Client: What surface does my minibinder cover on its target, a GerMN domain-containing protein from Anaerostipes?

Target: MLIFCAGCSKKDDEDTQSKDGTGIYYTNKTYTKLIRKDKDIDVQMNSQLGAEELLDEMSRVGRNSKYKTAIPEDINISNVTVSNNIAYVDFSVGYKKIEPNEDVICKAAIVYTLTQLKGVGYVEFTVSGRPIIDTDGKLIGALNRDSFIFGELPME

Starting binder: QLSKALQILKEMLDKIANAPDDDEGGGSFYPSSKEYLKKLSPEEREILEKMLREAAAKKRARRAQ

Co-folded model of the target and the binder:
């Protein structure tokens, strides 16, 4: 199949990125969904520095009570390292106390926020340097946006 | 007896169903991962659907108070 660059100007790529926008992902009071605070992110910046800056901003407790940091108060990110398109994010020991919905939301917010950087396609999590194991005894591995689902209760 | 994945989902849903509503409309949502959902057999998916309906009913009852 011959694929030529039809978009001489590539306006479609820029328009798509502009319409979708970038931002910092927070959560609601009950940790059940993501809330993006729109922000222009230099997605081309050095991915290590970008990951550090974005995680720092995600960790800030805002004065606006409508948004909460997705990273619970008892849990700190002790390290982030970007290598080969993967951001390796390490949680402190406080992670063991995390509630199931907080666990999903925290990871999803980090993945959605960090994978906006060009050099970060995936995020992999550890706790005090050790891999995280799922209910089957398997490593959870590298995650992307497709790793998460946000469902609705059937209120009707 | 519930599988480990269903036990985790049940714990999450119980917490969400018992929580007060928030201003962001999040009380009717639940987060999950594809890894948990893909492990469910068809029978376990029916159990999950029942759990979702029970959580919704509890939320409706709380809102009516």
């Amino acid at each position: 199949m011959l694929i030529f660059c039809a978009g001489c100007s590539k306006k479609d790529d820029e328009d798509t990125q502009s319409k979708d926008g970038t931002g910092i992902y927070y959560t609601n009071k009950t940790y059940t969904k993501l809330i993006r605070k729109d922000k222009d992110i230099d997605v081309q910046m050095n991915s290590q520095l970008g990951a550090e800056e974005l995680l720092d901003e995600m960790s800030r407790v805002g004065r606006n009570s409508k948004y909460k940091t997705a990273i619970p108060e008892d849990i700190n990110i002790s390290n982030v390292t970007v290598s080969n398109n993967i951001a390796y994010v390490d949680f402190s020991v406080g992670y063991k106390k995390i509630e199931p919905n907080e666990d999903v939301i925290c990871k999803a917010a980090i993945v959605y926020t960090l994978t906006q950087l060009k050099g970060v396609g995936y995020v992999e999590f550890t706790v005090s340097g050790r891999p995280i194991i799922d209910t089957d005894g398997k490593l959870i591995g590298a995650l992307n946006r497709d790793s998460f689902i946000f469902g609705e209760l059937p209120m009707e | 007896q519930l599988s480990k994945a269903l036990q985790i989902l049940k714990e999450m849903l119980d917490k969400i169903a018992n929580a007060p509503d928030d201003d962001e409309g999040g009380g009717s949502f639940y987060p999950s991962s594809k890894e948990y959902l893909k492990k469910l057999s068809p029978e376990e998916r029916e159990i999950l659907e029942k759990m979702l309906r029970e959580a919704a009913a509890k939320k409706r009852a709380r809102r009516a108070q």

Consultant: It covers an exposed strand edge, a neighbouring helix and nearby loops. The binder's short strand pairs with target Ile149 and Gly151, while its helices reach target Pro100 and Pro154. All structures and binding effects here are computed, not measured. Each variant is compared with the template, the best design so far.

Client: True or false: Tyr30 to Phe with Pro31 to Leu would boost affinity.

Consultant: False; predicted affinity goes down. The binder's strand appears to slip: Phe30 loses the backbone bond to target Gly151 and occupies proline's former spot against target Val104, Ile105 and Phe150, while Leu31 pairs with target Ile149.

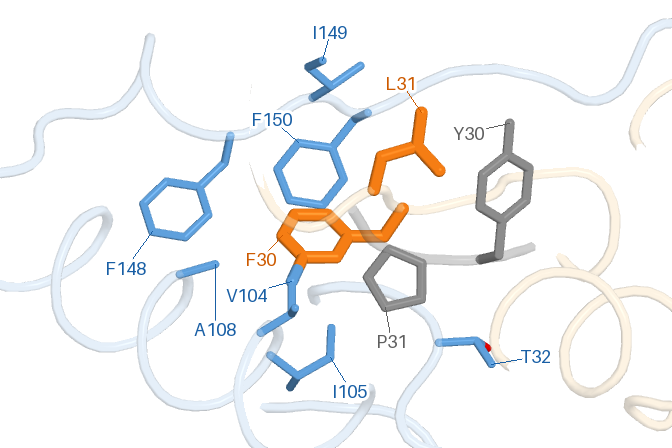
Tyr30 to Phe and Pro31 to Leu, with old side chains gray, new ones orange, and target residues including Val104 and Phe150 blue. Dashes in these pictures mark polar contacts in a single prediction; the text follows the consensus of the predictions, so the two can differ.

Client: Does Ser28 to Gly with Tyr30 to Phe outperform the template?

Consultant: No, it is predicted to underperform. The original residues make backbone bonds to target Leu153 and Gly151. The variant has no reliable placement, so contacts cannot explain the drop.

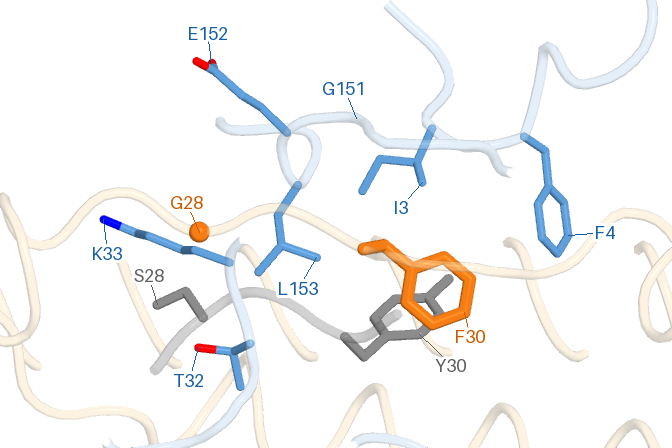
Ser28 to Gly and Tyr30 to Phe near target Gly151 and Leu153.

Client: Say whether Met12 to Phe, Tyr30 to Phe and Ser32 to Thr raise binding.

Consultant: They don't; they lower predicted binding. Met12, in the first helix, normally rests on target Pro100 and Asn101, and the other two pair with the target strand. Their replacements' positions are uncertain.

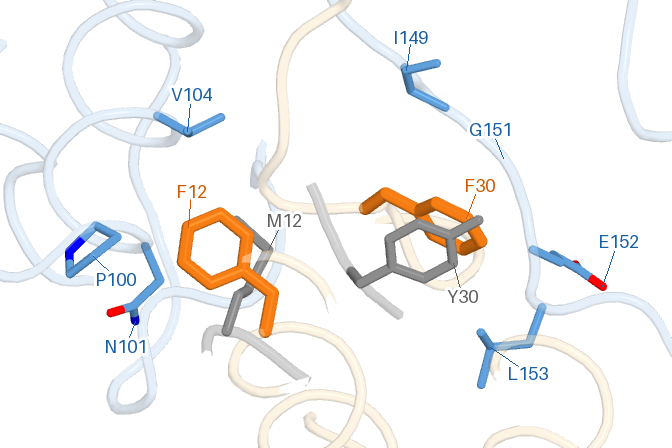
Met12 to Phe and Tyr30 to Phe near target Pro100, Asn101 and Gly151.

Client: Is binding preserved with Ser32 to Thr and Lys34 to Leu?

Consultant: Preserved and improved, in the prediction. Binder Thr32 keeps the backbone bond to target Ile149 and adds packing against it; branched threonine generally suits strands. Binder Leu34, in the second helix, loses lysine's contacts with target Asp146 and Ile149 but holds Ser147. Either swap could be responsible, and both enter the template.

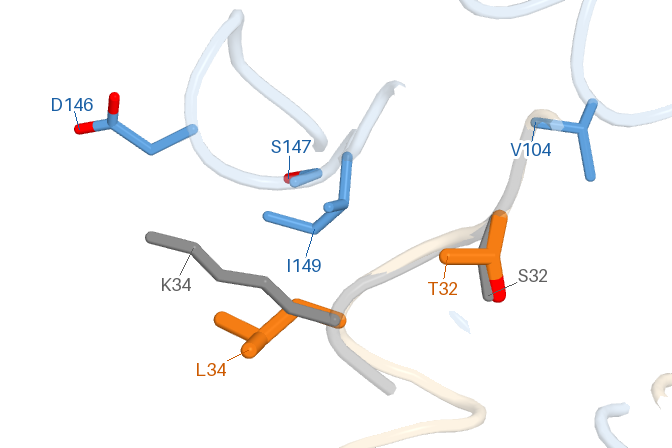
Ser32 to Thr and Lys34 to Leu beside target Ser147 and Ile149.

Client: Briefly: Leu37 to Arg plus Lys59 to Tyr, and binding?

Consultant: They are expected to impair it greatly. In the template, Leu37 lies against target Ile149 and Lys59 against target Met155. No dependable complex emerges, though a charge beside greasy Ile149 could be costly.

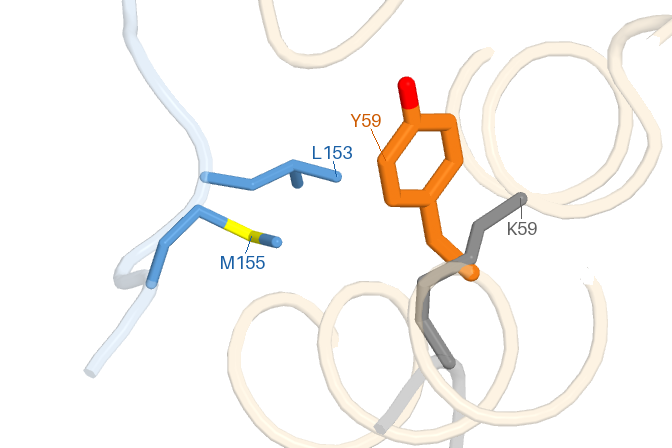
Lys59 to Tyr near target Leu153 and Met155.

Client: True or false: Glu24 to Lys with Glu35 to Lys would boost affinity.

Consultant: False; computed affinity falls sharply. The binder's loop residue Glu24 touches target Asn28, Lys33 and Ile35. Binder Glu35 sits near target Asp134, so reversing its charge looks attractive, but the variant cannot be placed reliably and the loss remains unexplained.

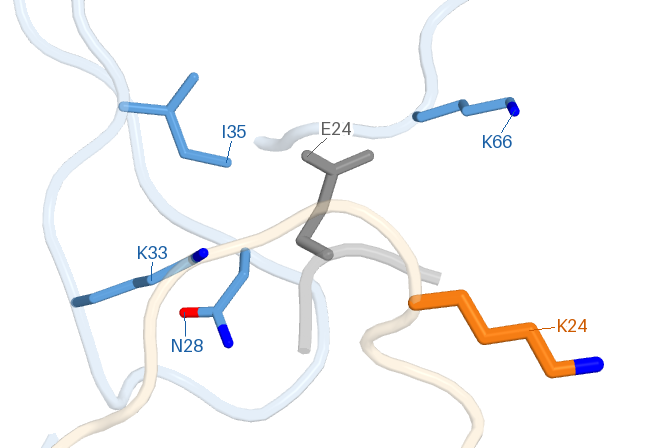
Glu24 to Lys, laid onto the earlier design's pose, near target Lys33 and Lys66.

Client: Does Ala5 to Gln with Tyr30 to Phe and Lys39 to Tyr outperform the template?

Consultant: No, its modelled binding is weaker. Gln5 adds hydrogen bonds to target Thr135 and Asp136, but Tyr39 forfeits salt bridges to target Asp134 and Asp136, and Phe30 loses packing on target Glu152 and Leu153. The losses plausibly outweigh the gain.

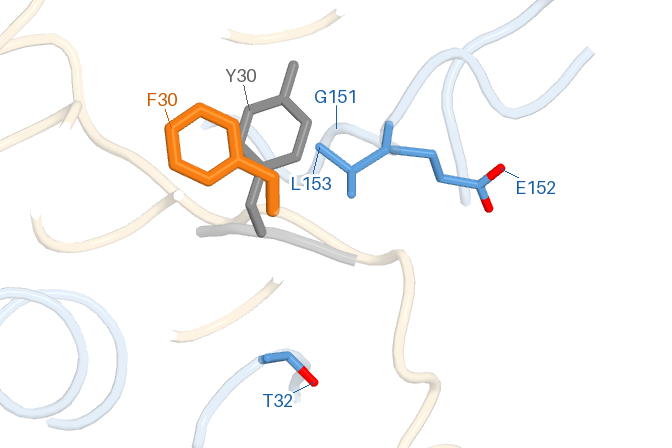
Tyr30 to Phe beside target Gly151, Glu152 and Leu153.

Client: Say whether Ile16 to Val with Pro31 to Leu raises binding.

Consultant: It does, by prediction. Val16 keeps target Thr32 and adds Leu153. Leu31 trades target Thr32, Asn101 and Ile105 for the target's Leu34 and Phe148, retaining Val104 and Phe150. Leucine may fill this hydrophobic pocket better, although it accompanies a slipped strand in the first variant, so context seems to matter. Both swaps join the template.

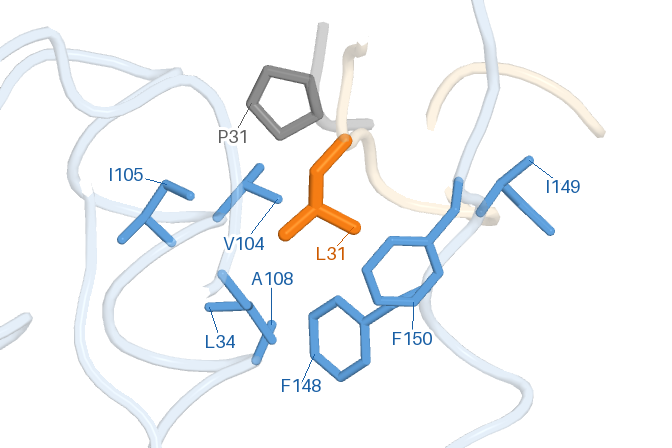
Pro31 to Leu among target Leu34, Val104, Phe148 and Phe150.

Client: Is binding preserved with Lys15 to Gln, Tyr30 to Asn and Thr32 to Gln?

Consultant: No, predicted binding is much reduced. Binder Lys15 normally touches target Asn101, while binder Tyr30 and Thr32 pair with the target strand. The new contacts are uncertain, but losing two strand-friendly side chains may loosen that pairing.

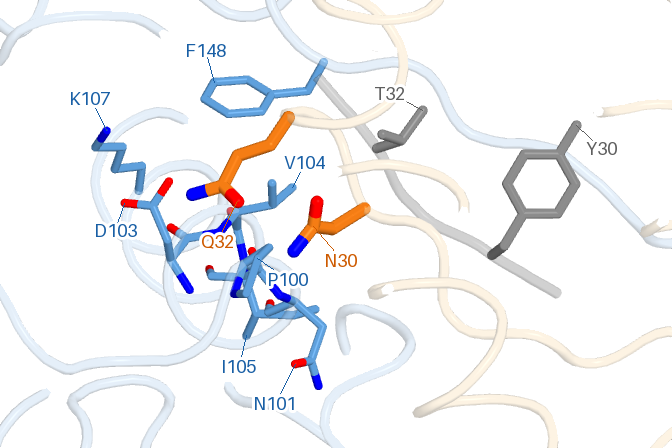
Tyr30 to Asn and Thr32 to Gln, laid onto the earlier design's pose, near target Val104 and Phe148.

Client: Briefly: Ser28 to Gly plus Tyr30 to Phe on this template, and binding?

Consultant: Essentially no predicted effect. Both backbone bonds survive. Gly28 gives up target Met155 while Phe30 gains target Phe4, perhaps an even trade. The template stays unchanged.

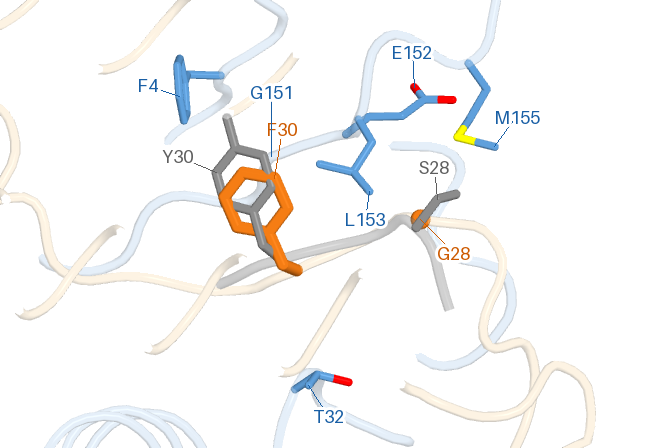
Ser28 to Gly and Tyr30 to Phe near target Phe4, Leu153 and Met155.

Client: True or false: Met12 to Phe with Ser28 to Gly would boost affinity.

Consultant: False; modelled affinity drops steeply. Phe12 exchanges target Pro100 and Val104 for target Thr32, keeping Asn101, and Gly28 again loses target Met155. The reduced packing may contribute.

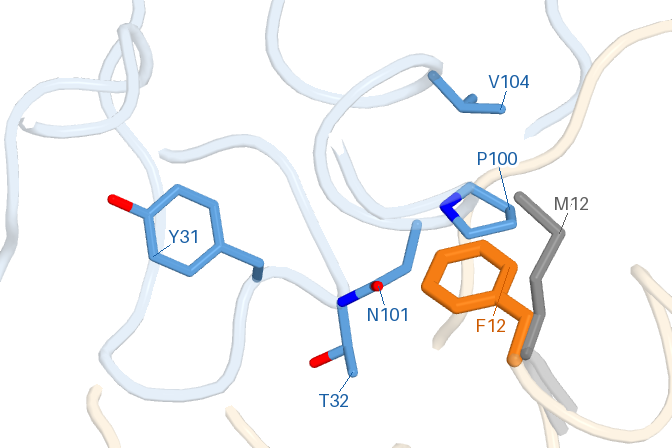
Met12 to Phe near target Thr32, Pro100 and Asn101.

Client: Does combining Met12 to Phe, Ser28 to Gly and Tyr30 to Phe outperform the template?

Consultant: Yes, it is predicted to outperform, and all three swaps are kept. Phe12 and Gly28 make the same contacts as in the previous variant, while Phe30 reaches target Phe4, and binder Ser33 and Tyr36 now cover target Val104. Only Tyr30 to Phe separates these two variants, so it makes the difference here, possibly through ring packing. Since it brings no gain in earlier combinations, the swaps appear interdependent.

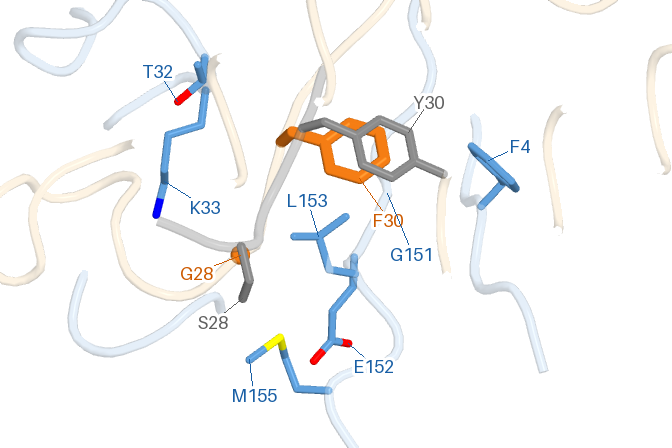
Ser28 to Gly and Tyr30 to Phe beside target Phe4, Gly151 and Leu153.

Client: Say whether Glu24 to Val, Gly28 to Tyr and Arg53 to Trp raise binding.

Consultant: They don't; they lower computed binding substantially. Val24 retains target Ile35, Tyr28 adds packing against target Leu153 and Met155, and Trp53 meets target Pro154 and Glu156. However, Ala56 and Lys59 in the binder's third helix lose target Met155, suggesting that the added bulk displaces existing contacts.

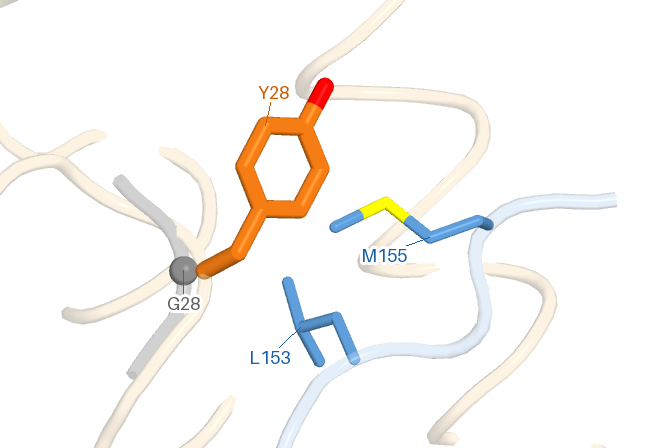
Gly28 to Tyr beside target Leu153 and Met155.

Client: Is binding preserved with Ala19 to Glu, Tyr36 to Glu and Glu49 to Arg?

Consultant: No, it is expected to be far weaker. Glu19, in the binder's loop, gains hydrogen bonds to target Thr30 and Thr32, but Glu36 leaves target Val104 and Arg49 leaves target Leu2. The new polar bonds may not repay that lost packing.

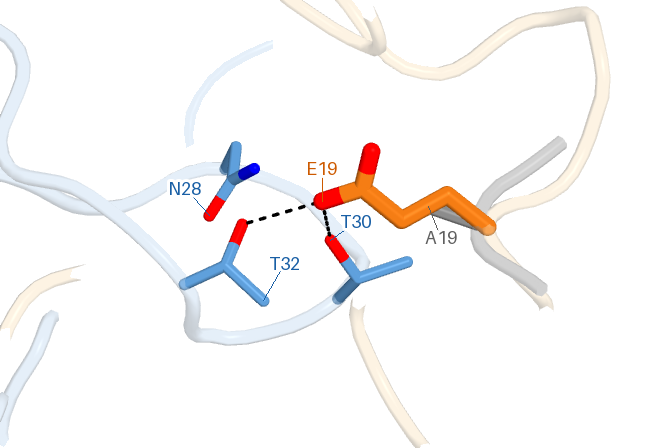
Ala19 to Glu near target Thr30 and Thr32.

Client: Briefly: Ile8 to Met, Leu34 to Asn and Ala56 to Ile, and binding?

Consultant: They severely impair predicted binding. In the template, binder Ile8 meets target Pro100, binder Leu34 meets target Ser147 and Ile149, and binder Ala56 meets target Pro154 and Met155. Without a trustworthy structure for the variant, the cause stays open.

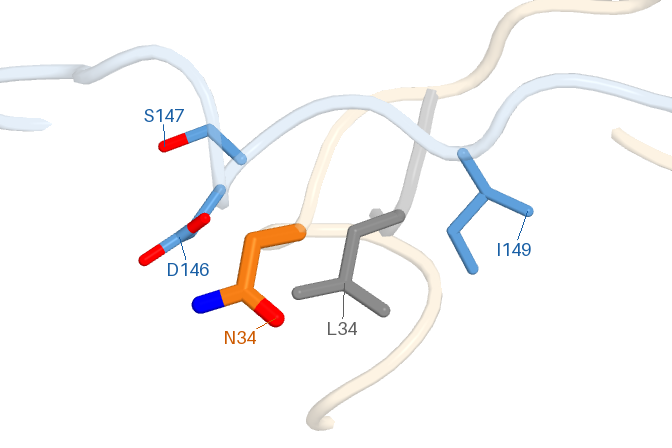
Leu34 to Asn near target Ser147 and Ile149.

Client: True or false: Lys4 to His, Phe30 to Ile and Lys39 to Tyr would boost affinity.

Consultant: False; predicted affinity falls a long way. His4 still touches target Thr135, but Ile30 loses target Phe4 and the backbone bond to Gly151, and binder Gly28 releases target Leu153. Tyr39 again sacrifices both salt bridges. Weaker strand pairing and lost charge attraction could both contribute.

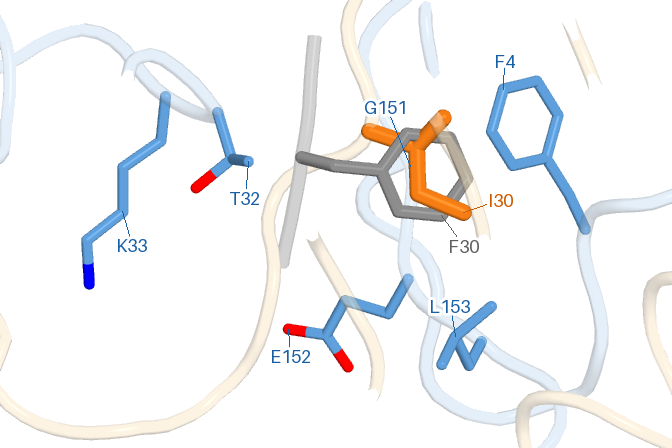
Phe30 to Ile near target Phe4, Gly151 and Glu152.

Client: Does Phe29 to Leu with Tyr36 to Lys outperform the template?

Consultant: No, it underperforms badly in the prediction. The template's Phe29 lies against target Glu14 and Glu152, and its Tyr36 against target Val104. Removing both rings may cost packing, though the variant's placement is too uncertain to tell.

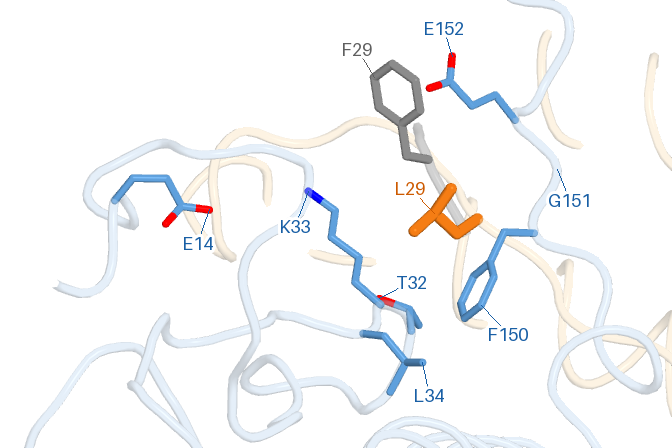
Phe29 to Leu near target Glu14 and Glu152.

Client: Which design is best overall?

Consultant: The one carrying Met12 to Phe, Ile16 to Val, Ser28 to Gly, Tyr30 to Phe, Pro31 to Leu, Ser32 to Thr and Lys34 to Leu. It is predicted to bind far better than the start, with a confidently modelled interface.

Final binder: QLSKALQILKEFLDKVANAPDDDEGGGGFFLTSLEYLKKLSPEEREILEKMLREAAAKKRARRAQ

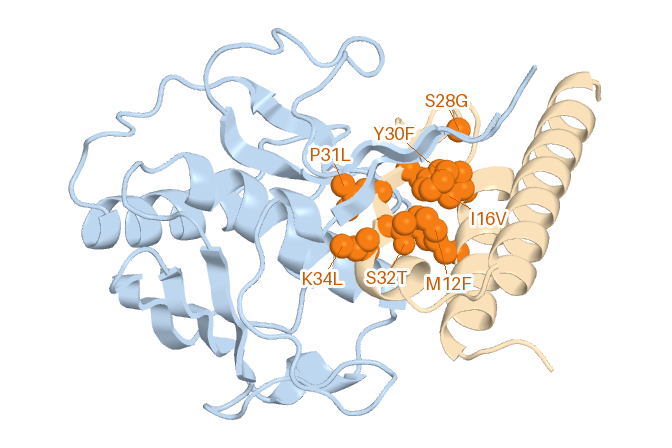
The whole final complex, with the target pale blue, the binder pale orange, and side chains that differ from the start as orange spheres.

Client: What does this target want from a binder?

Consultant: The predictions favor backbone pairing from binder positions 28, 30, 32 and 34 to target Leu153, Gly151, Ile149 and Ser147. Along that stretch they prefer leucine at 31 in the hydrophobic pocket, threonine at 32 with leucine at 34, and phenylalanine at 30 against target Phe4, accompanied by binder Phe12 and Gly28.

Around it, they favor keeping rings at binder positions 29 and 36, nonpolar side chains at 8, 16 and 37, and lysine at 39 facing target Asp134 and Asp136. They disfavor nonaromatic replacements at 30, charges at 36 or 37, and added bulk near target Met155. Those warnings come from combined swaps, so each is tentative, but new contacts repeatedly fail to help when established ones are lost.